A minibinder against the heat shock regulator HspR

A tyrosine on the surface of HspR, a bacterial transcriptional regulator of the MerR family, offers a binder both an aromatic ring and a hydroxyl group. Two helices of a 70-residue minibinder meet over it. All structures and binding outcomes described here come from computation, not from measurement.

Target sequence: MSHPIEYYEPVFTIGTIAKKIGVAVQTIRMYEQEGLIIPYKTETGRRMYSLFDLDRLACIRRMITEEGINIQGIKRIFSFIPCWEFKGGLDNDCLSCPAYYDALGPCWSLRNKGEKCLTEDCRQCEVYRLDFHCNKLKSVIFGHDDKHKEQK

Starting binder: SIDEFFSFLRLKYRMELFIEKLKEGKFNEQAFEIMVKLFEYNIKKFPNSIEIKELFEEFLERVKEVLAAQ

Predicted structure:
Amino acid sequence: MSHPIEYYEPVFTIGTIAKKIGVAVQTIRMYEQEGLIIPYKTETGRRMYSLFDLDRLACIRRMITEEGINIQGIKRIFSFIPCWEFKGGLDNDCLSCPAYYDALGPCWSLRNKGEKCLTEDCRQCEVYRLDFHCNKLKSVIFGHDDKHKEQK
Amino acid sequence: SIDEFFSFLRLKYRMELFIEKLKEGKFNEQAFEIMVKLFEYNIKKFPNSIEIKELFEEFLERVKEVLAAQ
Repeated sequence: MSHPIEYYEPVFTIGTIAKKIGVAVQTIRMYEQEGLIIPYKTETGRRMYSLFDLDRLACIRRMITEEGINIQGIKRIFSFIPCWEFKGGLDNDCLSCPAYYDALGPCWSLRNKGEKCLTEDCRQCEVYRLDFHCNKLKSVIFGHDDKHKEQK
Repeated sequence: SIDEFFSFLRLKYRMELFIEKLKEGKFNEQAFEIMVKLFEYNIKKFPNSIEIKELFEEFLERVKEVLAAQ
């Protein structure tokens, strides 16, 4: 992107972002609660959203409405993101991180992350922000016949 | 189980990422040892999974093959 700082600038209210996506405000808050997005919060706790957030929400909506992937499936797709590829490779700190071993959701939604992520602002983290990965990971995981549904 | 299925897919994806790095001449012994520990963790967690054990064997064989070809 030619203007990455402005792309990440939180300028939309929750009502505006919900209108742009075509969903209820409660849906946006549910996505936050499930860990699919991290909104910027002002000093008073008001949620604000960027153009990056809009693109991210559009991707989430497409997975749900066009591809039939439920919220838990999206969380598992996000758990596949190979954070070490963006953060200096596999090292011994990964051996103690639940995101590496057992995560059923994205690393930015985990409460007990590894030591090197304790001071990380996940909203600013390359893992969360780098060119929304859901399309790429989806292609890798489901790049054959996506109609094969994940059966139980 | 569904957890076993996702663990298998995650292992397979991570194996393919490691093998790609290896083919680029970027062998990292520490990263290899961490991958082995990940496989061992999953084999312990899913001791009846033939698929995960076979994937680990495939990982080790593919590493040997790539290294031998260099």

That tyrosine is target Y100. Around it, binder helix 1 runs past target R76, F80 and P82, while helix 2 covers target L90, L95, Y101 and D102. Each candidate is made from the current lead, initially the starting binder, and compared with it.

The first candidate carries L38E, replacing a helix 2 leucine that rests against target Y100 and Y101. Predicted binding is reduced, and no reliable bound arrangement emerges. A carboxylate probably pays too much to shed its water beside these rings.

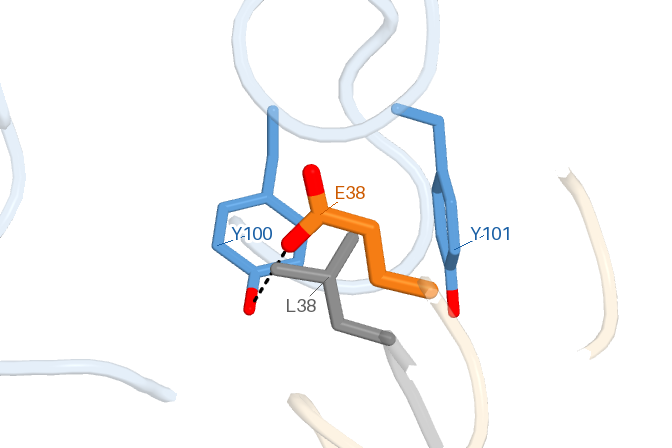
Binder edit L38E beside target Y100 and Y101, with the old side chain gray, the new one orange and target residues blue. Throughout, dashed lines are the polar contacts of just the one model drawn; the text goes by what most predictions agree on, which may be fewer bonds.

The next candidate pairs A31V with L38W in helix 2, where the alanine touches target L90 and the leucine meets the tyrosine pair. It ranks worse and cannot be placed with confidence. The larger side chains may crowd a close fit, although either edit could be responsible.

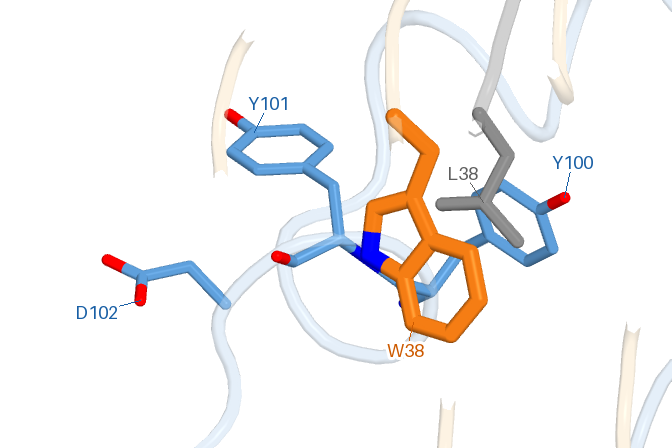
Binder edit L38W with target Y100, Y101 and D102.

K12R and E24K alter helix 1 residues that have no lasting contact with the target. Predicted binding is unchanged, and the edits are set aside. Neither new side chain engages HspR consistently, which probably explains why even a charge reversal is tolerated.

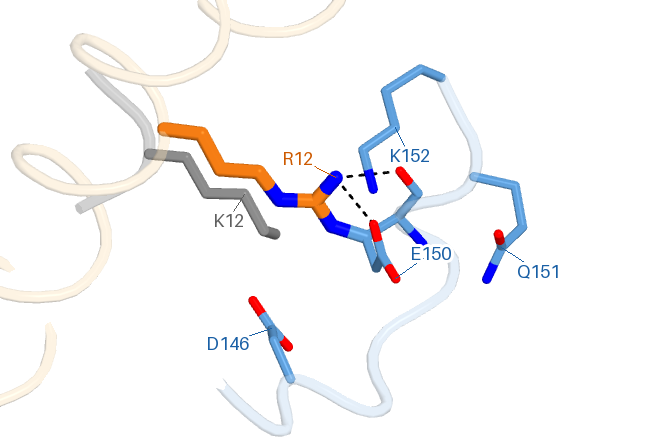
Binder edit K12R with target D146, E150, Q151 and K152.

Also in helix 1, Y13F changes a ring lying against target P82, L137 and V140, while K21E changes a lysine that forms a salt bridge with target E85. Predicted affinity falls, leaving the binding geometry uncertain. Repulsion between the new glutamate and target E85 is plausible, but its effect cannot be separated from the loss of the tyrosine hydroxyl.

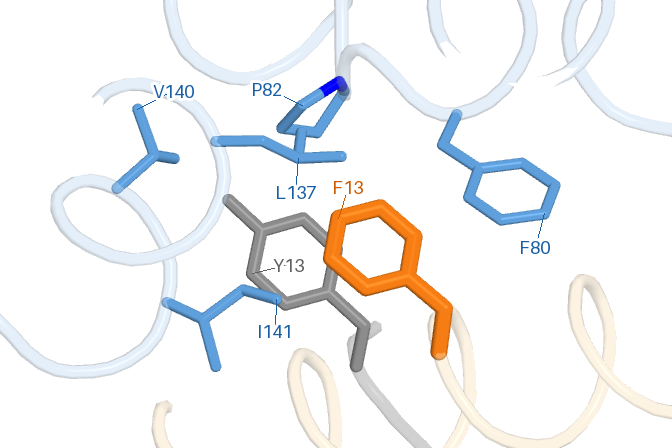
Binder edit Y13F among target F80, P82, L137, V140 and I141.

R10Y and L17M come together in the same helix. Binder R10 leans on target F80 and hydrogen bonds to the backbone of target A103, and binder L17 touches target P82. The modelled interface deteriorates, with no dependable pose to inspect. A rigid tyrosine may be a poor substitute for a flexible, positively charged donor, though the methionine could also contribute.

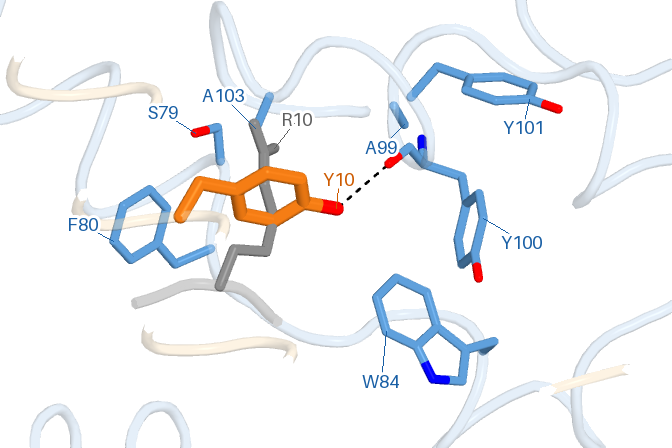
Binder edit R10Y near target S79, F80, Y100 and A103.

F6W enlarges a helix 1 ring that sits against target R76 and F80. The candidate ranks about level with the current lead and is not kept. Tryptophan retains both neighbours and also reaches target G73 and I77, but the wider coverage brings no evident benefit in this setting.

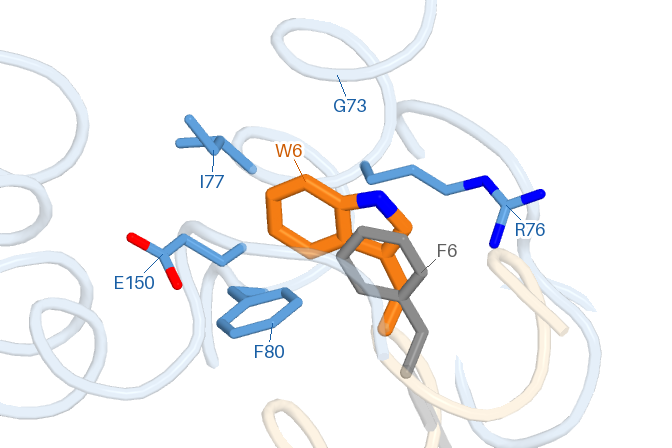
Binder edit F6W with target G73, R76, I77 and F80.

In helix 2, Y41Q replaces a tyrosine that contacts target Y101 and D102 and hydrogen bonds to the latter. Predicted affinity holds steady, so the starting binder remains the current lead. Glutamine keeps only the Y101 contact, and the binder shifts: helix 2 loses some packing on target L90 and D91, binder K12 reaches target V140, and binder R14 exchanges packing on target Y100 for hydrogen bonds to the backbone of target S79 and F80. These gains and losses may cancel.

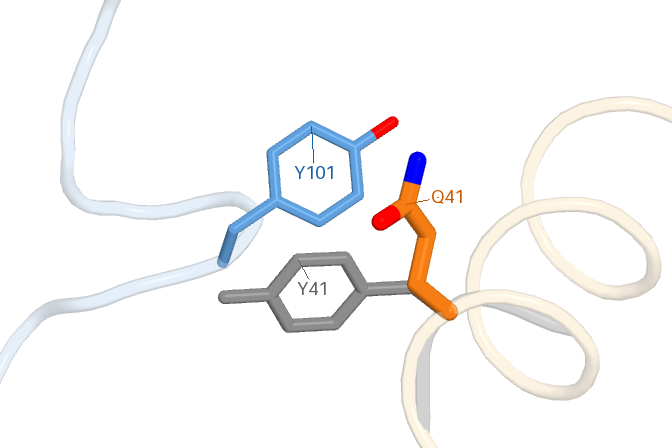
Binder edit Y41Q beside target Y101, with the old binder overlaid on the new pose.

I34R puts arginine in place of a helix 2 isoleucine nestled among target L90, D91, L95 and Y100. The edit is expected to hurt, and it yields no trustworthy complex. Despite the nearby aspartate, this mostly nonpolar patch seems ill suited to a long, charged side chain.

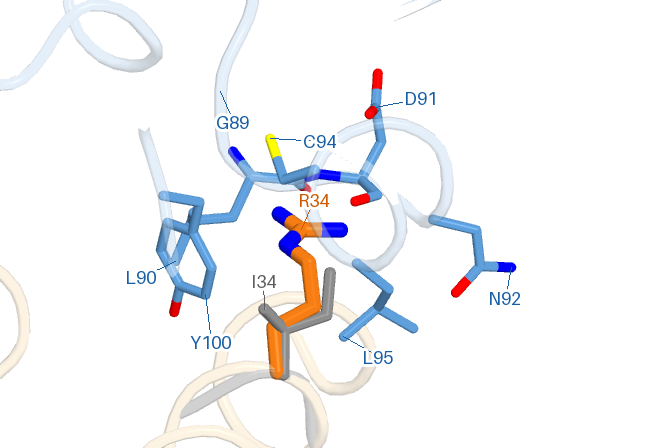
Binder edit I34R, overlaid on the earlier pose, among target L90, D91, L95 and Y100.

Another candidate combines R14F and Y41M. Binder R14, in helix 1, lies against target W84 and Y100 and hydrogen bonds to the Y100 backbone, while binder Y41 meets target Y101 and D102. Predicted binding is greatly improved, and this becomes the current lead. The new phenylalanine settles among target F80, W84 and Y100, and the methionine keeps contact with target Y101. Binder R10 also gains packing on target S79 and A103 and a hydrogen bond to the backbone of target D102. A neutral ring probably suits the aromatic cluster better than a partly buried charge does, but neither edit is tested alone, so the credit belongs to the pair.

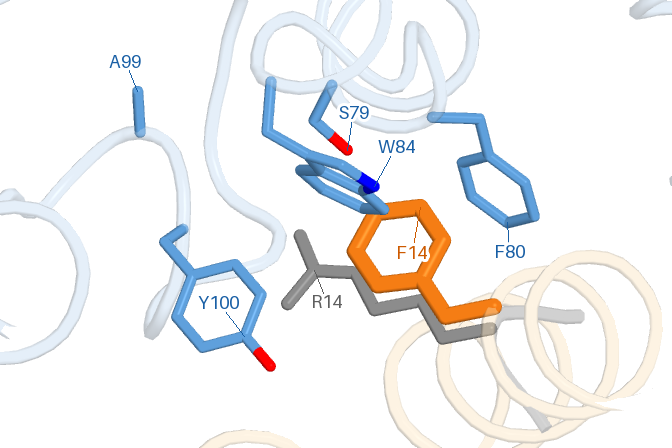
Binder edit R14F among target F80, W84 and Y100.

L17F and K21Y introduce rings further along helix 1, where the leucine touches target P82 and the lysine pairs with target E85. Predicted affinity falls sharply, and the bound position is no longer well defined. Crowding at the proline, loss of the charge pair, or both may be at work. The edits are dropped.

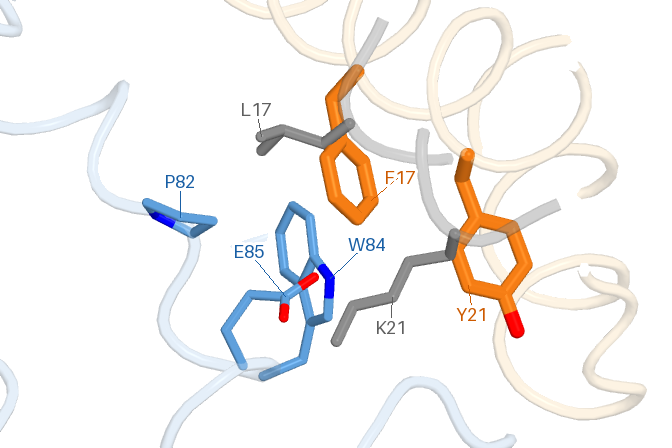
Binder edits L17F and K21Y, overlaid on the earlier pose, with target P82, W84 and E85.

E51Q removes a charge from helix 3, at a position with no persistent target partner. Predicted binding stays much the same, and the current lead stands. The glutamine likewise finds no regular partner, consistent with a position outside the interface.

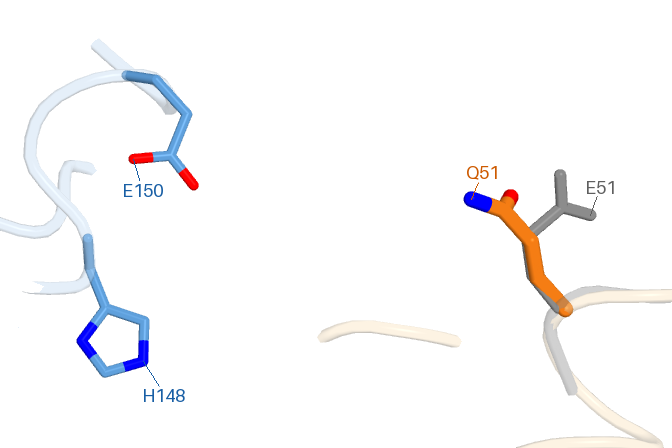
Binder edit E51Q with target H148 and E150.

Near the start of helix 1, D3N neutralizes an aspartate that forms a salt bridge with target R76. The ranking is essentially unchanged, and aspartate is retained. Asparagine hydrogen bonds to the same arginine, suggesting that a neutral polar partner is enough here.

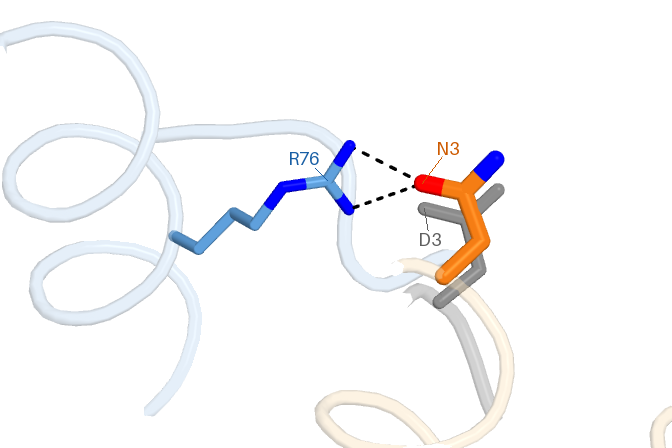
Binder edit D3N beside target R76.

L38V shortens the binder leucine facing target Y100 and Y101. This candidate ranks far worse. Valine still touches both tyrosines, but a hydrogen bond between the backbone of binder I34 and target Y100 disappears. Valine has less reach than leucine and is less favorable in a helix, either of which could loosen the fit. Together with the glutamate and tryptophan candidates, this suggests a site sensitive to shape as well as polarity.

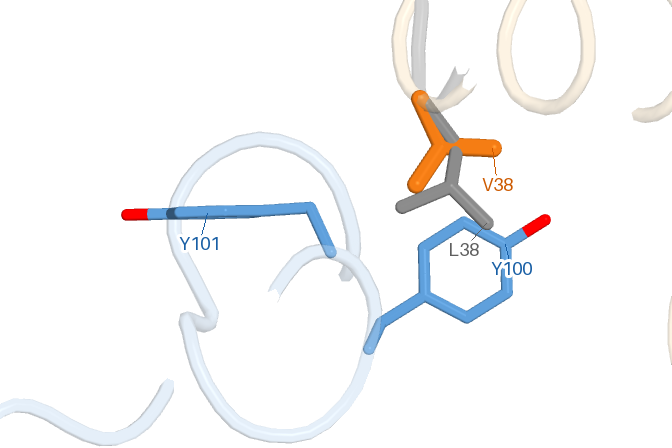
Binder edit L38V with target Y100 and Y101, the old binder overlaid on the new pose.

R10K exchanges one positive side chain for another. In the current lead, binder R10 hydrogen bonds to the target backbone at S79, A99, Y100 and D102, and rests on target S79, F80 and A103. Predicted affinity is about the same, and arginine stays. Lysine reproduces those hydrogen bonds, although elsewhere binder I34 loses its backbone bond to target Y100 and binder M35 leaves target L90. A flexible, positively charged donor appears to be what this position needs.

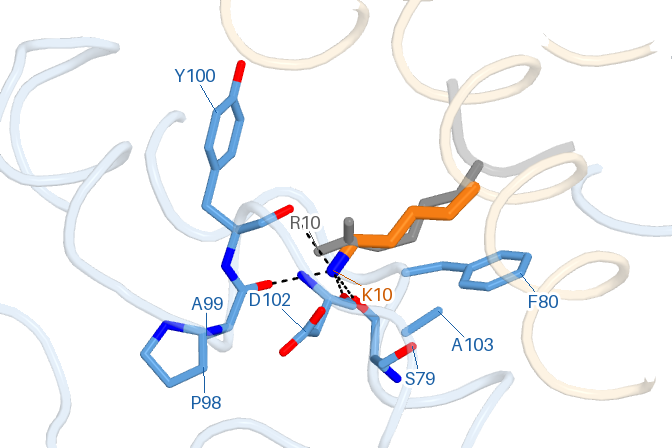
Binder edit R10K with target S79, F80, A99, Y100, D102 and A103.

F6W is now tried alongside R14F and Y41M, with the original phenylalanine still against target R76 and F80. The modelled interface improves, and the edit joins the current lead. Tryptophan keeps those contacts and adds target I77 and I141. Reaching the nonpolar I141, which it does not do in the earlier candidate, may explain the difference. The value of an edit can thus depend on the rest of the binder.

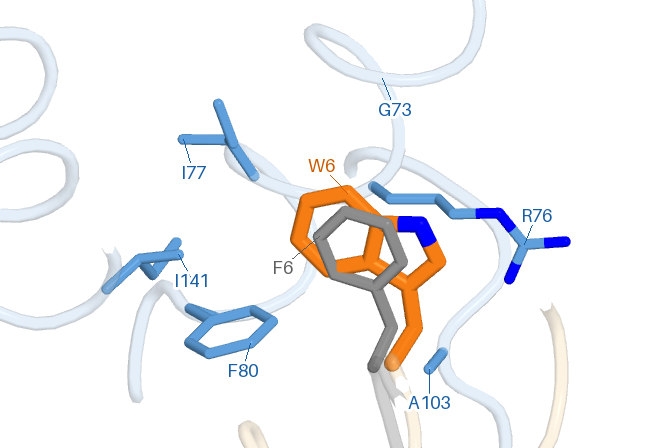
Binder edit F6W with target R76, I77, F80 and I141.

M35Q places an amide in helix 2, where methionine touches target L90. Predicted affinity rises, and the edit is kept. Glutamine preserves that packing and hydrogen bonds to target Y100. Meanwhile, the backbone of binder I34 gives up its bond to that tyrosine, and binder Y13 loses contact with target L137. The amide probably offers the tyrosine a better placed polar partner while the rest of the side chain still covers the leucine.

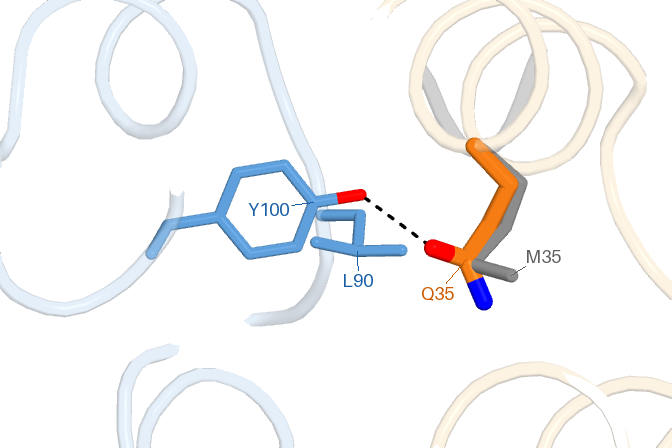
Binder edit M35Q beside target L90 and Y100.

This candidate, carrying F6W, R14F, M35Q and Y41M, is the best overall. It ranks far better than the starting binder, and its interface is predicted with confidence.

Final binder: SIDEFWSFLRLKYFMELFIEKLKEGKFNEQAFEIQVKLFEMNIKKFPNSIEIKELFEEFLERVKEVLAAQ

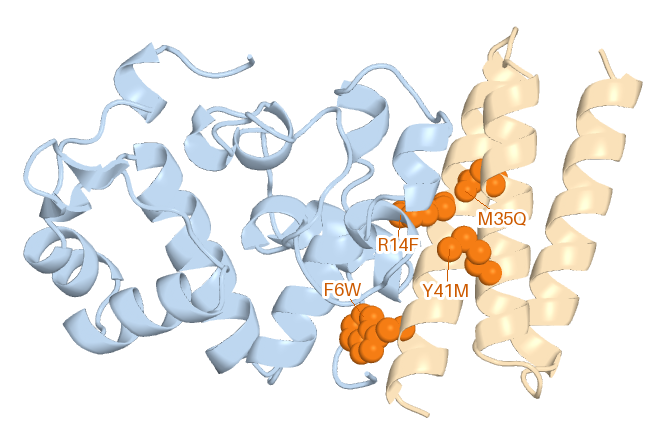
The whole final complex, with the target pale blue, the binder pale orange and side chains that differ from the start as orange spheres.

Against HspR, the predictions favor a binder that covers the aromatic surface of target F80, W84, Y100 and Y101. On helix 1, this means phenylalanine at position 14, supported only in combination with methionine at 41 of helix 2, and arginine or lysine at 10 to bond with the target backbone. In that setting they also favor tryptophan at 6 over target R76, I77 and F80, although its I141 contact does not persist in the final model. On helix 2, they favor isoleucine at 34, leucine at 38 and glutamine at 35 as a hydrogen-bonding partner for target Y100.

Binder position 3 accepts aspartate or asparagine, and the edits tried at 12, 24 and 51 make little predicted difference. Arginine at 34 and glutamate or valine at 38 are expected to hurt. On the weaker evidence of paired edits, the predictions also argue against extra bulk at 17, 31 and 38, a ring at 10, and replacing the lysine at 21.